Student: How does an antibody grip a surface where acidic loops lie among aromatic and aliphatic side chains? The target is a DUF7683 domain-containing protein from Chryseobacterium.

Target sequence: MKNMEHKIRRVIEEYSIIDEFVHKDYTLNITAKEILKVLDDLILYEDDNENEIYDQYDLTKEQIEKLKPFLENTFNEDFDKYIYQLACYGEDE

Starting Fv: VH: EVQLVQSGAEVKKPGSSVKVSCKASGYTFKDELISWVRQAPGQGLEWMGEINLYTGNAYYAQKFQGRVTITADESTSTAYMELSSLRSEDTAVYYCARGRRFTRTIRYWGQGTLVTVSS VL: NFMLTQPHSVSESPGKTVTISCTRSSGSILSGGVQWYQQRPGSAPTTVIYRYFIRPSGVPDRFSGSIDSSSNSASLTISGLKTEDEADYYCQSFDIDIREYVFGGGTKLTVL

This is the structural model for those sequences.
């Protein structure tokens, strides 16, 4: 069987608590290996792909600070309005 | 291991109500959505509604608006679905299902609860 | 509101490959995601693909997902068919406008 033939774009997603949709994402120039090194407190779901990190994970303020060097564009957190999540998209998404 | 364990089968009369429970384990309860999906005998899957465990807000399929109530108790990691004014066409297996709130993807399914509505 | 249309049934021999389509009637297949569920007789569904392409850990790599934007569809492909793959398969997406999960009608896969 052929492997998935798409590239992964890694992001911080901004999810509005008010309307419960993702409003915006912020691109990270980071690999799965770098994520695991930088976020040494990240616990993957049992059914995630350990070397590729496909699932979504809520981020603390401290974890966002550790990811900031990898952001293409800076943003200001607002945890009163938003949940921020480490996520990824395939190239068609 | 993530598990969703539902309450046992029920036999109900038309016009009554049923409340099915769904206890989650192996989990980060607040990260997720709990959906309720039913399946009538020989039929496909039908979404009824969901609750966002972080906000506490519930959303319902239009077909069930006014008859279904979905709630959760964070302290016991248990979600509930109550369906009122039961009719014979409500005979079905009722599944709870756990998904990610950002993408509305279901990852885990309960074992199902058969509700039989007969006179 | 949109519908997801699947073939009612498909069949194929062990070791072969089958593809099950899921066509969205209005709006883009790229909106709302596409998940695939397997349901063996008498059992609860299980998730075999989510977000078009992704397999949860434990799902065999002979299961794969794809998109065809020109036909506004997603597909589930199962290669190296085994008798245990005989099941009903449902696609599912999310209708952002009405906040509803939408399931396809289901496809019965028979492995001959």
């Amino acid at each position: 069987m052929k492997n998935m033939e798409h590239k992964i774009r890694r992001v911080i997603e901004e999810y509005s608590i008010i309307d419960e949709f993702v409003h915006k994402d912020y691109t990270l120039n980071i690999t799965a290996k770098e994520i695991l090194k930088v976020l040494d407190d990240l616990i993957l779901y049992e059914d995630d792909n350990e070397n590729e990190i496909y699932d979504q994970y809520d981020l603390t303020k401290e974890q966002i600070e550790k990811l900031k060097p990898f952001l293409e564009n800076t943003f200001n957190e607002d945890f009163d309005k938003y949940i921020y999540q480490l996520a990824c998209y395939g190239e068609d998404e | 291991e993530v598990q969703l364990v539902q309450s046992g089968a029920e036999v109900k009369k038309p016009g009554s109500s049923v409340k099915v429970s769904c206890k989650a384990s192996g989990y980060t309860f607040k990260d997720e959505l709990i959906s309720w999906v039913r399946q009538a005998p020989g039929q496909g899957l039908e979404w009824m509604g969901e609750i966002n465990l972080y906000t506490g807000n519930a959303y319902y399929a239009q077909k069930f608006q006014g008859r279904v109530t979905i709630t959760a108790d964070e302290s016991t990691s248990t979600a509930y679905m109550e369906l009122s004014s039961l009719r014979s066409e409500d005979t079905a297996v009722y599944y709870c299902a756990r998904g990610r709130r950002f993408t509305r993807t279901i990852r885990y399914w309960g074992q199902g609860t058969l509700v039989t509505v007969s006179s | 509101n949109f519908m997801l249309t699947q073939p009612h049934s498909v069949s194929e021999s062990p070791g072969k490959t089958v593809t099950i389509s899921c066509t969205r009637s209005s709006g883009s297949i790229l909106s709302g995601g596409v998940q695939w569920y397997q349901q063996r007789p008498g059992s609860a569904p299980t998730t075999v693909i989510y977000r078009y392409f992704i397999r949860p850990s434990g799902v065999p790599d002979r299961f794969s997902g794809s998109i065809d934007s020109s036909s506004n569809s997603a597909s589930l492909t199962i290669s190296g068919l085994k008798t245990e793959d005989e099941a009903d398969y449902y696609c599912q997406s999310f209708d952002i406008d009405i906040r509803e999960y939408v399931f396809g009608g289901g496809t019965k896969l028979t492995v001959l």

Tutor: It has to give the carboxylates partners in exchange for the water they lose, while covering the nonpolar patches. All structures and outcomes here are computed, not measured. H: and L: mark the binder's heavy and light chains, and unprefixed residues are the target's. Numbering runs sequentially along each chain, not by an antibody scheme. Each variant is compared with the parent sequence, the best design so far.

Student: L:R51 in CDR-L2 pairs with E93, rests on Y89 and hydrogen-bonds to the C88 backbone. Does L:R51Y strengthen the binder's hold?

Tutor: No, predicted binding stays roughly where it was, so the parent sequence stands. Tyrosine keeps only the Y89 contact, which suggests that a ring can make up for the polar links.

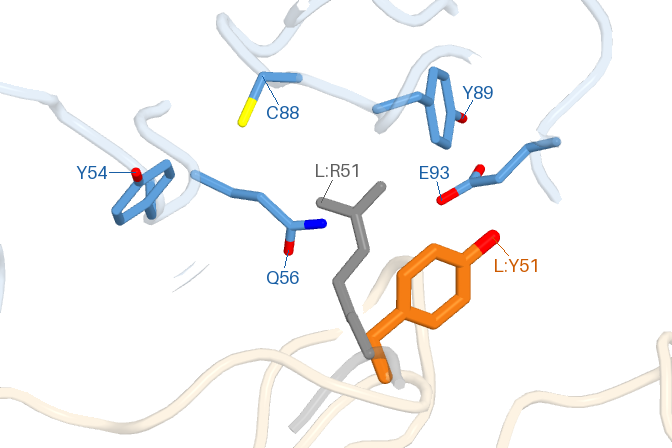
L:R51Y, with the old side chain gray, the new one orange, and target Y54, Q56, C88, Y89 and E93 blue. Dashes in these pictures mark polar contacts in a single prediction; the text counts only contacts that most of the models share.

Student: L:R99 in CDR-L3 hydrogen-bonds to the D19 backbone and lies against F21. Were the binder to carry L:R99I, how would it fare?

Tutor: It is predicted to do worse. Isoleucine still meets F21, but the binder shifts, perhaps because this side chain cannot anchor it to D19.

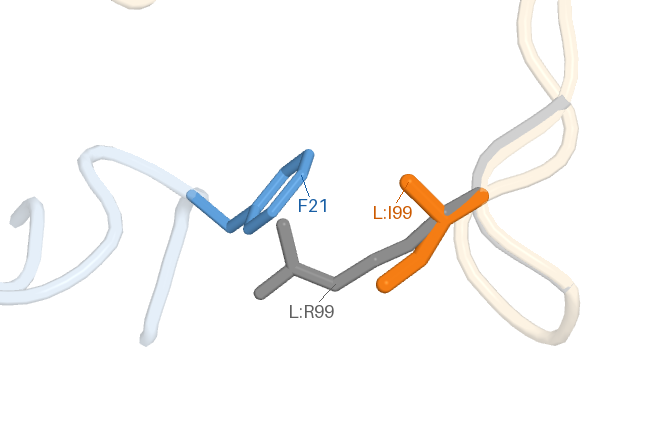
L:R99I near target F21, with the old binder laid onto the new pose.

Student: H:R107 in CDR-H3 forms salt bridges with D47 and D55. How does H:R107K change affinity?

Tutor: It lowers predicted affinity sharply. No reliable binding arrangement emerges, so contacts cannot explain the loss, but charge alone seems insufficient.

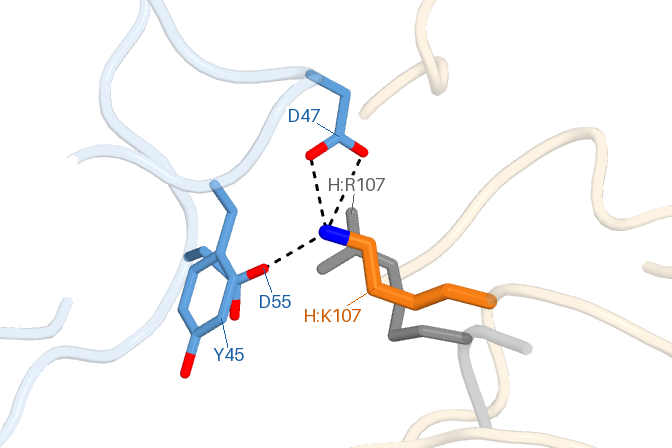
H:R107K with target Y45, D47 and D55.

Student: Its neighbor H:Y108 leans on D47 and hydrogen-bonds to it. Does H:Y108I tighten binding?

Tutor: No, modelled binding is about the same, and tyrosine stays. Isoleucine makes no lasting contact, so this link to D47 appears dispensable.

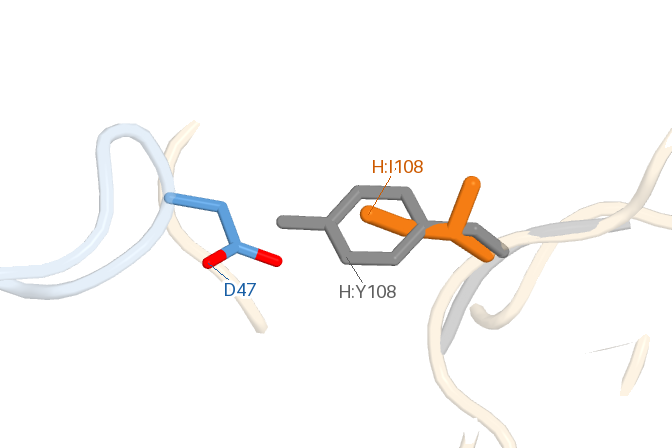
H:Y108I beside target D47.

Student: H:R101 in CDR-H3 touches Y15 and pairs with D58, while framework L:Y50 grazes Y54 and D55. How would H:R101Y/L:Y50R fare?

Tutor: Far worse than the parent sequence, by prediction. The binder's placement becomes uncertain, and neither replacement can be singled out.

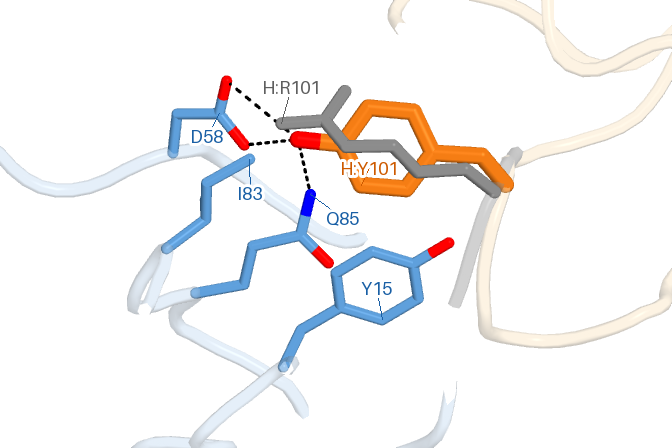
H:R101Y with target Y15, D58, I83 and Q85.

Student: In CDR-H3, H:T103 just reaches Q56, and H:R107 bridges D47 and D55. What does H:T103S/H:R107K do to affinity?

Tutor: Computed affinity falls steeply. Yet serine hydrogen-bonds to Q56 and lysine keeps both bridges, although H:Y54 leaves I17. Those contacts hardly account for the drop. Lysine is the likelier cause, given its effect alone.

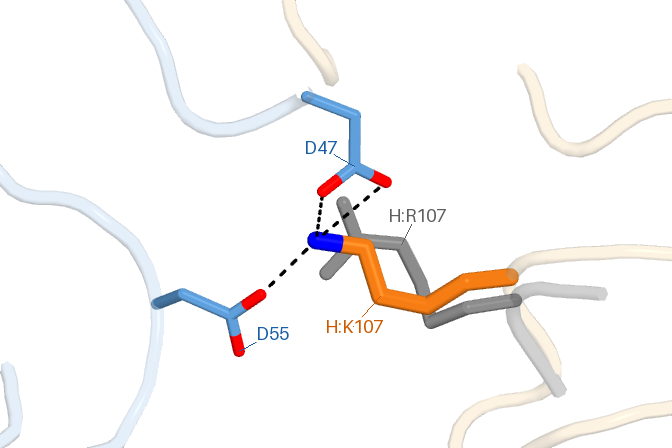
H:R107K with target D47 and D55.

Student: H:T55 in CDR-H2 sits against E20 and hydrogen-bonds to it. Does H:T55S strengthen the hold?

Tutor: No, predicted binding gets much weaker, with no trustworthy placement to inspect. Serine retains the hydroxyl, so threonine's methyl group may help shape the loop.

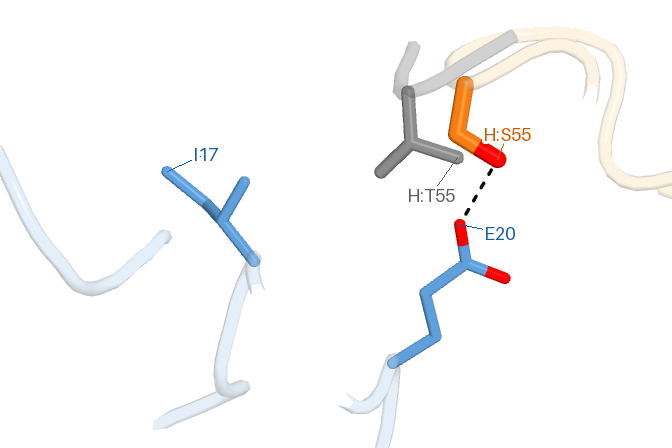
H:T55S near target I17 and E20.

Student: L:I54 in CDR-L2 rests on the target's Y54. How would a binder carrying L:I54F compare?

Tutor: It is expected to do better, and it becomes the parent sequence. Phenylalanine keeps Y54 and also reaches I8 and C88, so the larger ring probably fills this nonpolar patch more fully. Elsewhere, H:Y27 meets Y45 and H:R104 meets F21.

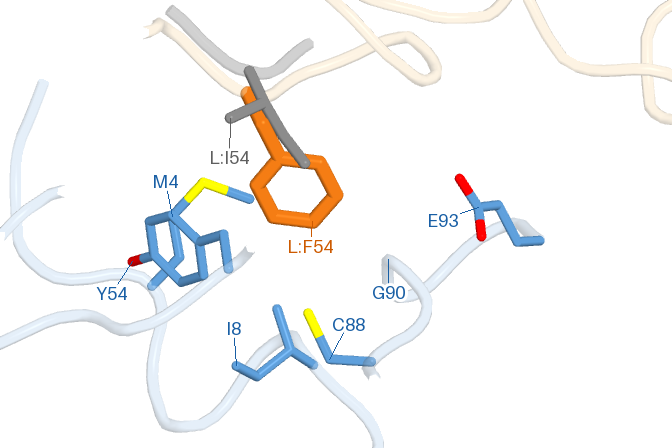
L:I54F with target M4, I8, Y54, C88, G90 and E93.

Student: H:R104 in CDR-H3 also hydrogen-bonds to the E20 backbone, and L:Y52 in CDR-L2 lies against E93. How does H:R104F/L:Y52R change affinity?

Tutor: It lowers modelled affinity greatly. Phenylalanine keeps F21 but loses the E20 bond, and L:R52 bonds to the D92 backbone. L:R99 also lets go of D19. Losing the grip on the D19 and E20 backbone may be the cost, though the two replacements are not separated.

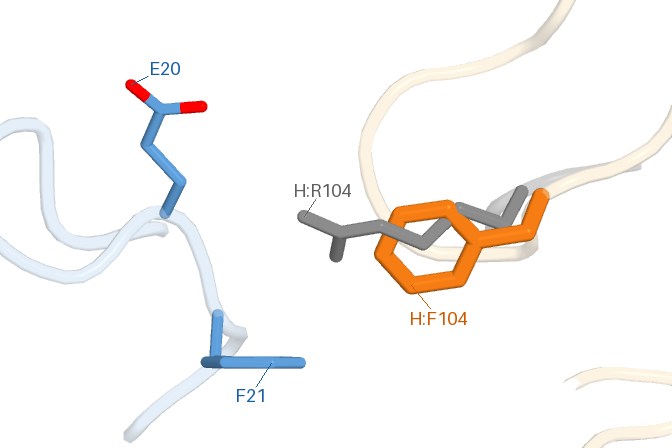
H:R104F beside target E20 and F21.

Student: H:Y59 in CDR-H2 touches E20 and hydrogen-bonds to it, while L:R51 bonds to the C88 backbone. How would H:Y59R/L:R51S fare?

Tutor: Worse, the prediction says. H:R59 only brushes F21, and L:S51 has no stable partner. New contacts form elsewhere, including L:F54 with Y89, but H:R107 loses D47, L:Y52 loses E93 and L:I96 loses F21. Those losses may outweigh the gains, and either replacement could be responsible.

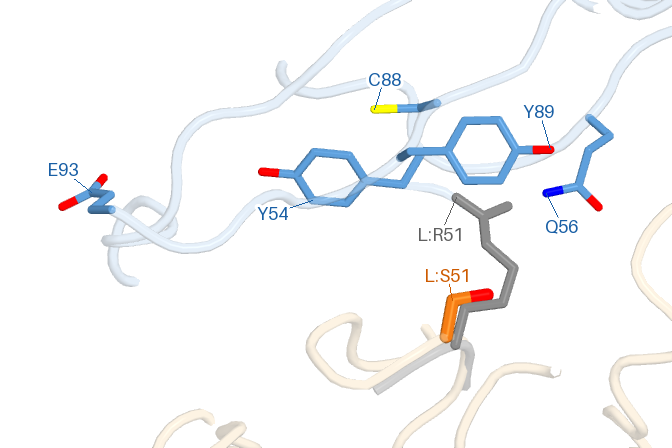
L:R51S with target Y54, Q56, C88, Y89 and E93.

Student: In CDR-H2, H:N52 hydrogen-bonds to Y15 and E20, and H:Y54 covers I17 and I83. Does H:N52S/H:Y54S strengthen binding?

Tutor: No, computed binding is roughly unchanged, and the pair is not kept. Neither serine holds the target, and H:T55 loses its bond to E20. However, H:R101 and H:F102 now engage E20, which may compensate.

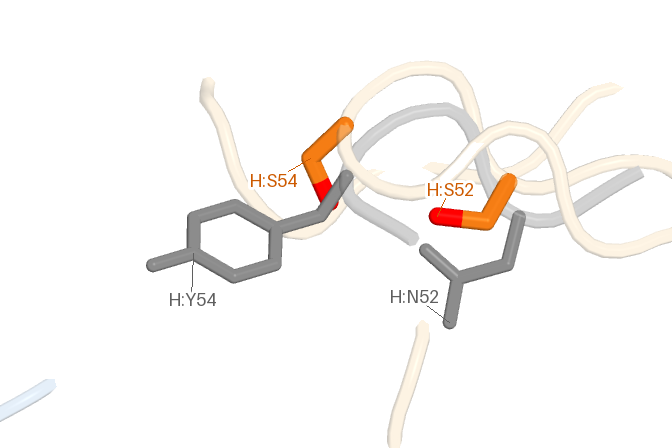
H:N52S/H:Y54S, with the old binder laid onto the new pose and no target residue close enough to draw.

Student: H:N57 in CDR-H2 hydrogen-bonds to E20, and L:F53 in CDR-L2 lies on G90. How does H:N57L/L:F53I affect affinity?

Tutor: It raises predicted affinity, so both join L:I54F in the parent sequence. Leucine makes no steady contact, while isoleucine settles against M4. H:R101 gains a salt bridge to E20 and H:F102 moves against that residue, as H:N52 loses its bond to Y15. Either the nonpolar M4 contact or the rearrangement around E20 could help, so neither replacement gets sole credit.

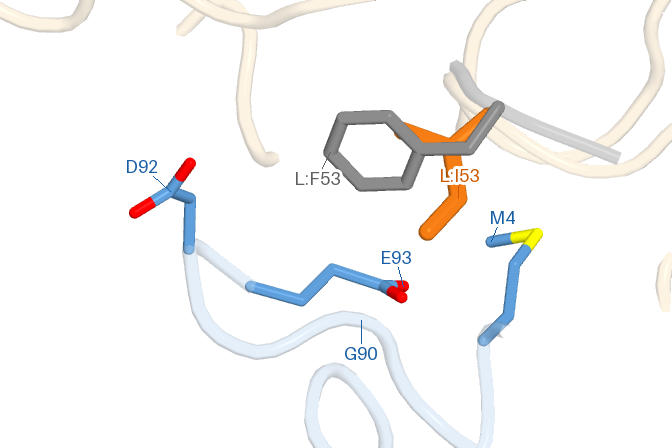
L:F53I with target M4, G90, D92 and E93.

Student: H:R107 still bridges D47 and D55. How would H:R107K fare in this parent sequence?

Tutor: It is predicted to be worse, although lysine keeps both bridges and presses against D47. Arginine's broad, flat guanidinium group may span the two carboxylates with better hydrogen-bond geometry than a single ammonium group can.

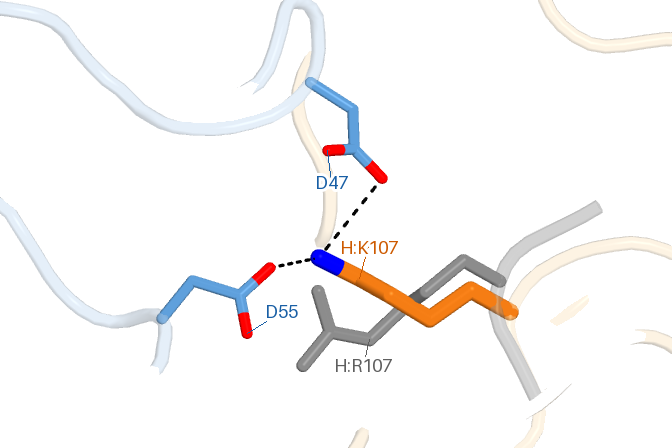
H:R107K beside target D47 and D55.

Student: H:T55 now only skims E20. Does H:T55S improve the hold here?

Tutor: No, modelled binding gets weaker. Serine has no consistent contact. CDR-H1 gains contacts with Y45 and Q85, but H:N52 loses E20, and H:R104 and L:F94 lose F21. Such scattered changes again suggest that threonine supports the loop's shape.

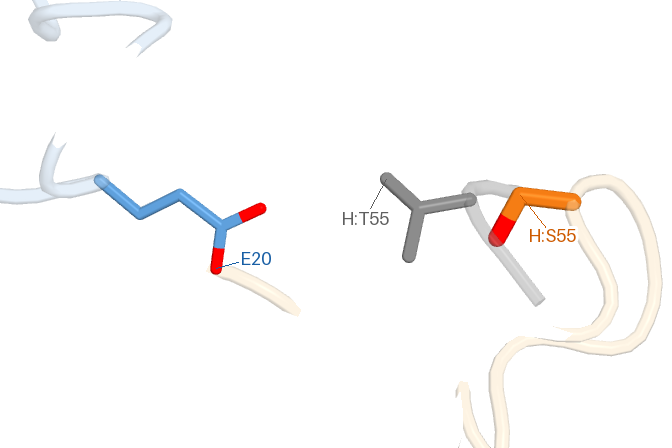
H:T55S beside target E20.

Student: L:G33 in CDR-L1 has no regular target partner, while L:R99 holds the D19 backbone and touches F21. How does L:G33A/L:R99K change affinity?

Tutor: Expected affinity drops a long way. Alanine scarcely reaches Y89, and lysine keeps F21 but trades the backbone bond for a salt bridge with D19. Other light-chain contacts rearrange, with L:R51 and L:Y52 losing E93 and L:S57 losing its backbone bond to D47. The chain may be sitting less favorably, but this pair cannot show which replacement moves it.

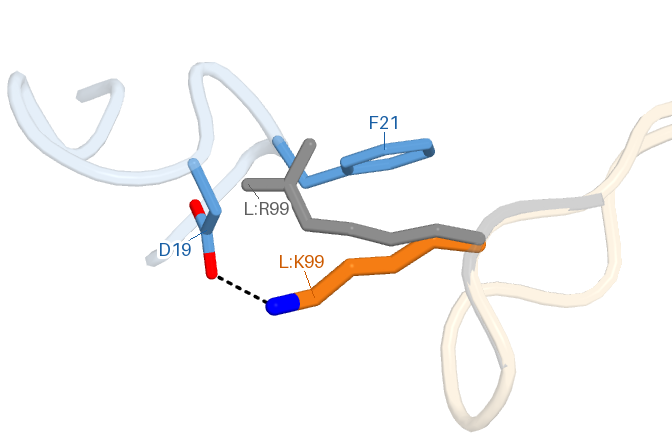
L:R99K near target D19 and F21, with the old binder laid onto the new pose.

Student: Starting from those same D19 and F21 contacts, does L:R99K alone strengthen binding?

Tutor: No, predicted binding is much weaker even without the alanine. Lysine again pairs with D19 and touches F21, while L:R51 and L:Y52 lose E93 and H:Y108 loses its bond to D47. Both isoleucine and lysine give up the D19 backbone bond, which suggests that it helps position the binder.

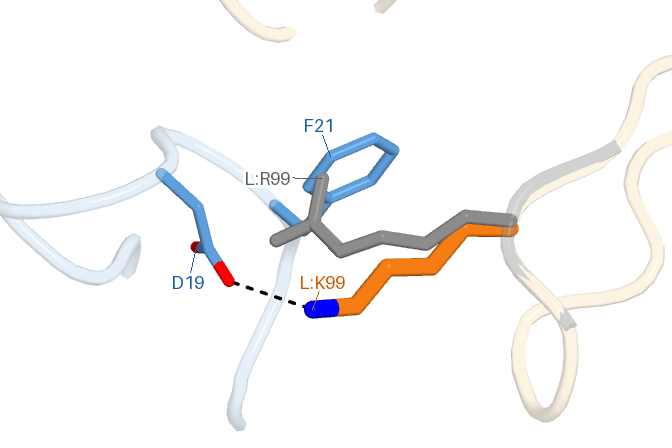
L:R99K with target D19 and F21, the old binder superimposed on the new pose.

Student: Which design comes out best overall?

Tutor: The one carrying H:N57L/L:F53I/L:I54F. It is predicted to bind far better than the start, with a confidently modelled interface.

Its sequence: VH: EVQLVQSGAEVKKPGSSVKVSCKASGYTFKDELISWVRQAPGQGLEWMGEINLYTGLAYYAQKFQGRVTITADESTSTAYMELSSLRSEDTAVYYCARGRRFTRTIRYWGQGTLVTVSS VL: NFMLTQPHSVSESPGKTVTISCTRSSGSILSGGVQWYQQRPGSAPTTVIYRYIFRPSGVPDRFSGSIDSSSNSASLTISGLKTEDEADYYCQSFDIDIREYVFGGGTKLTVL

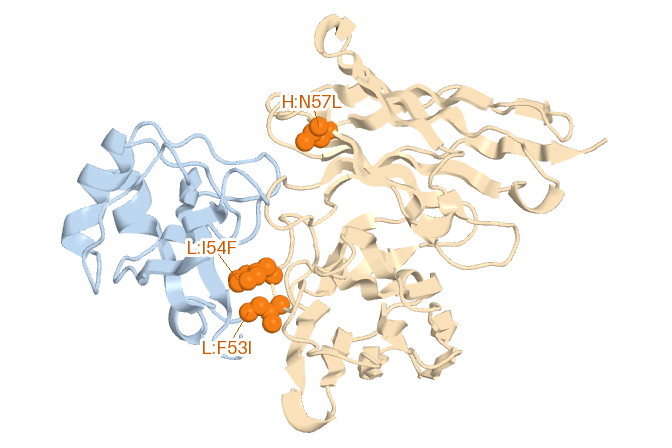
The whole final complex, with the target pale blue, the binder pale orange and the side chains that differ from the start as orange spheres.

Student: So what does this target want from a binder?

Tutor: The predictions favor arginine at the acidic loops. H:R107 and H:R100 pair with D47 and D55, and H:R101 pairs with E20. L:R99 and H:R104 hold the backbone of D19 and E20 while lying against F21. The evidence is most direct for H:R107 and L:R99, each replaced on its own.

They also favor nonpolar cover, most clearly the ring of L:F54, which ends up among M4, I8, Y54, C88 and Y89. L:I53 on M4 and H:L57 are supported only as a pair. H:F102 covers Y15 and I83, and L:F94 and L:I96 meet F21, though no variant tests these three.

Avoid lysine in place of H:R107 or L:R99, isoleucine in place of L:R99, and serine in place of H:T55. The replacements L:R51Y, H:Y108I and H:N52S/H:Y54S are tolerated without predicted gain. At the sensitive positions, the predictions favor keeping the side chain's shape as well as its charge or hydroxyl.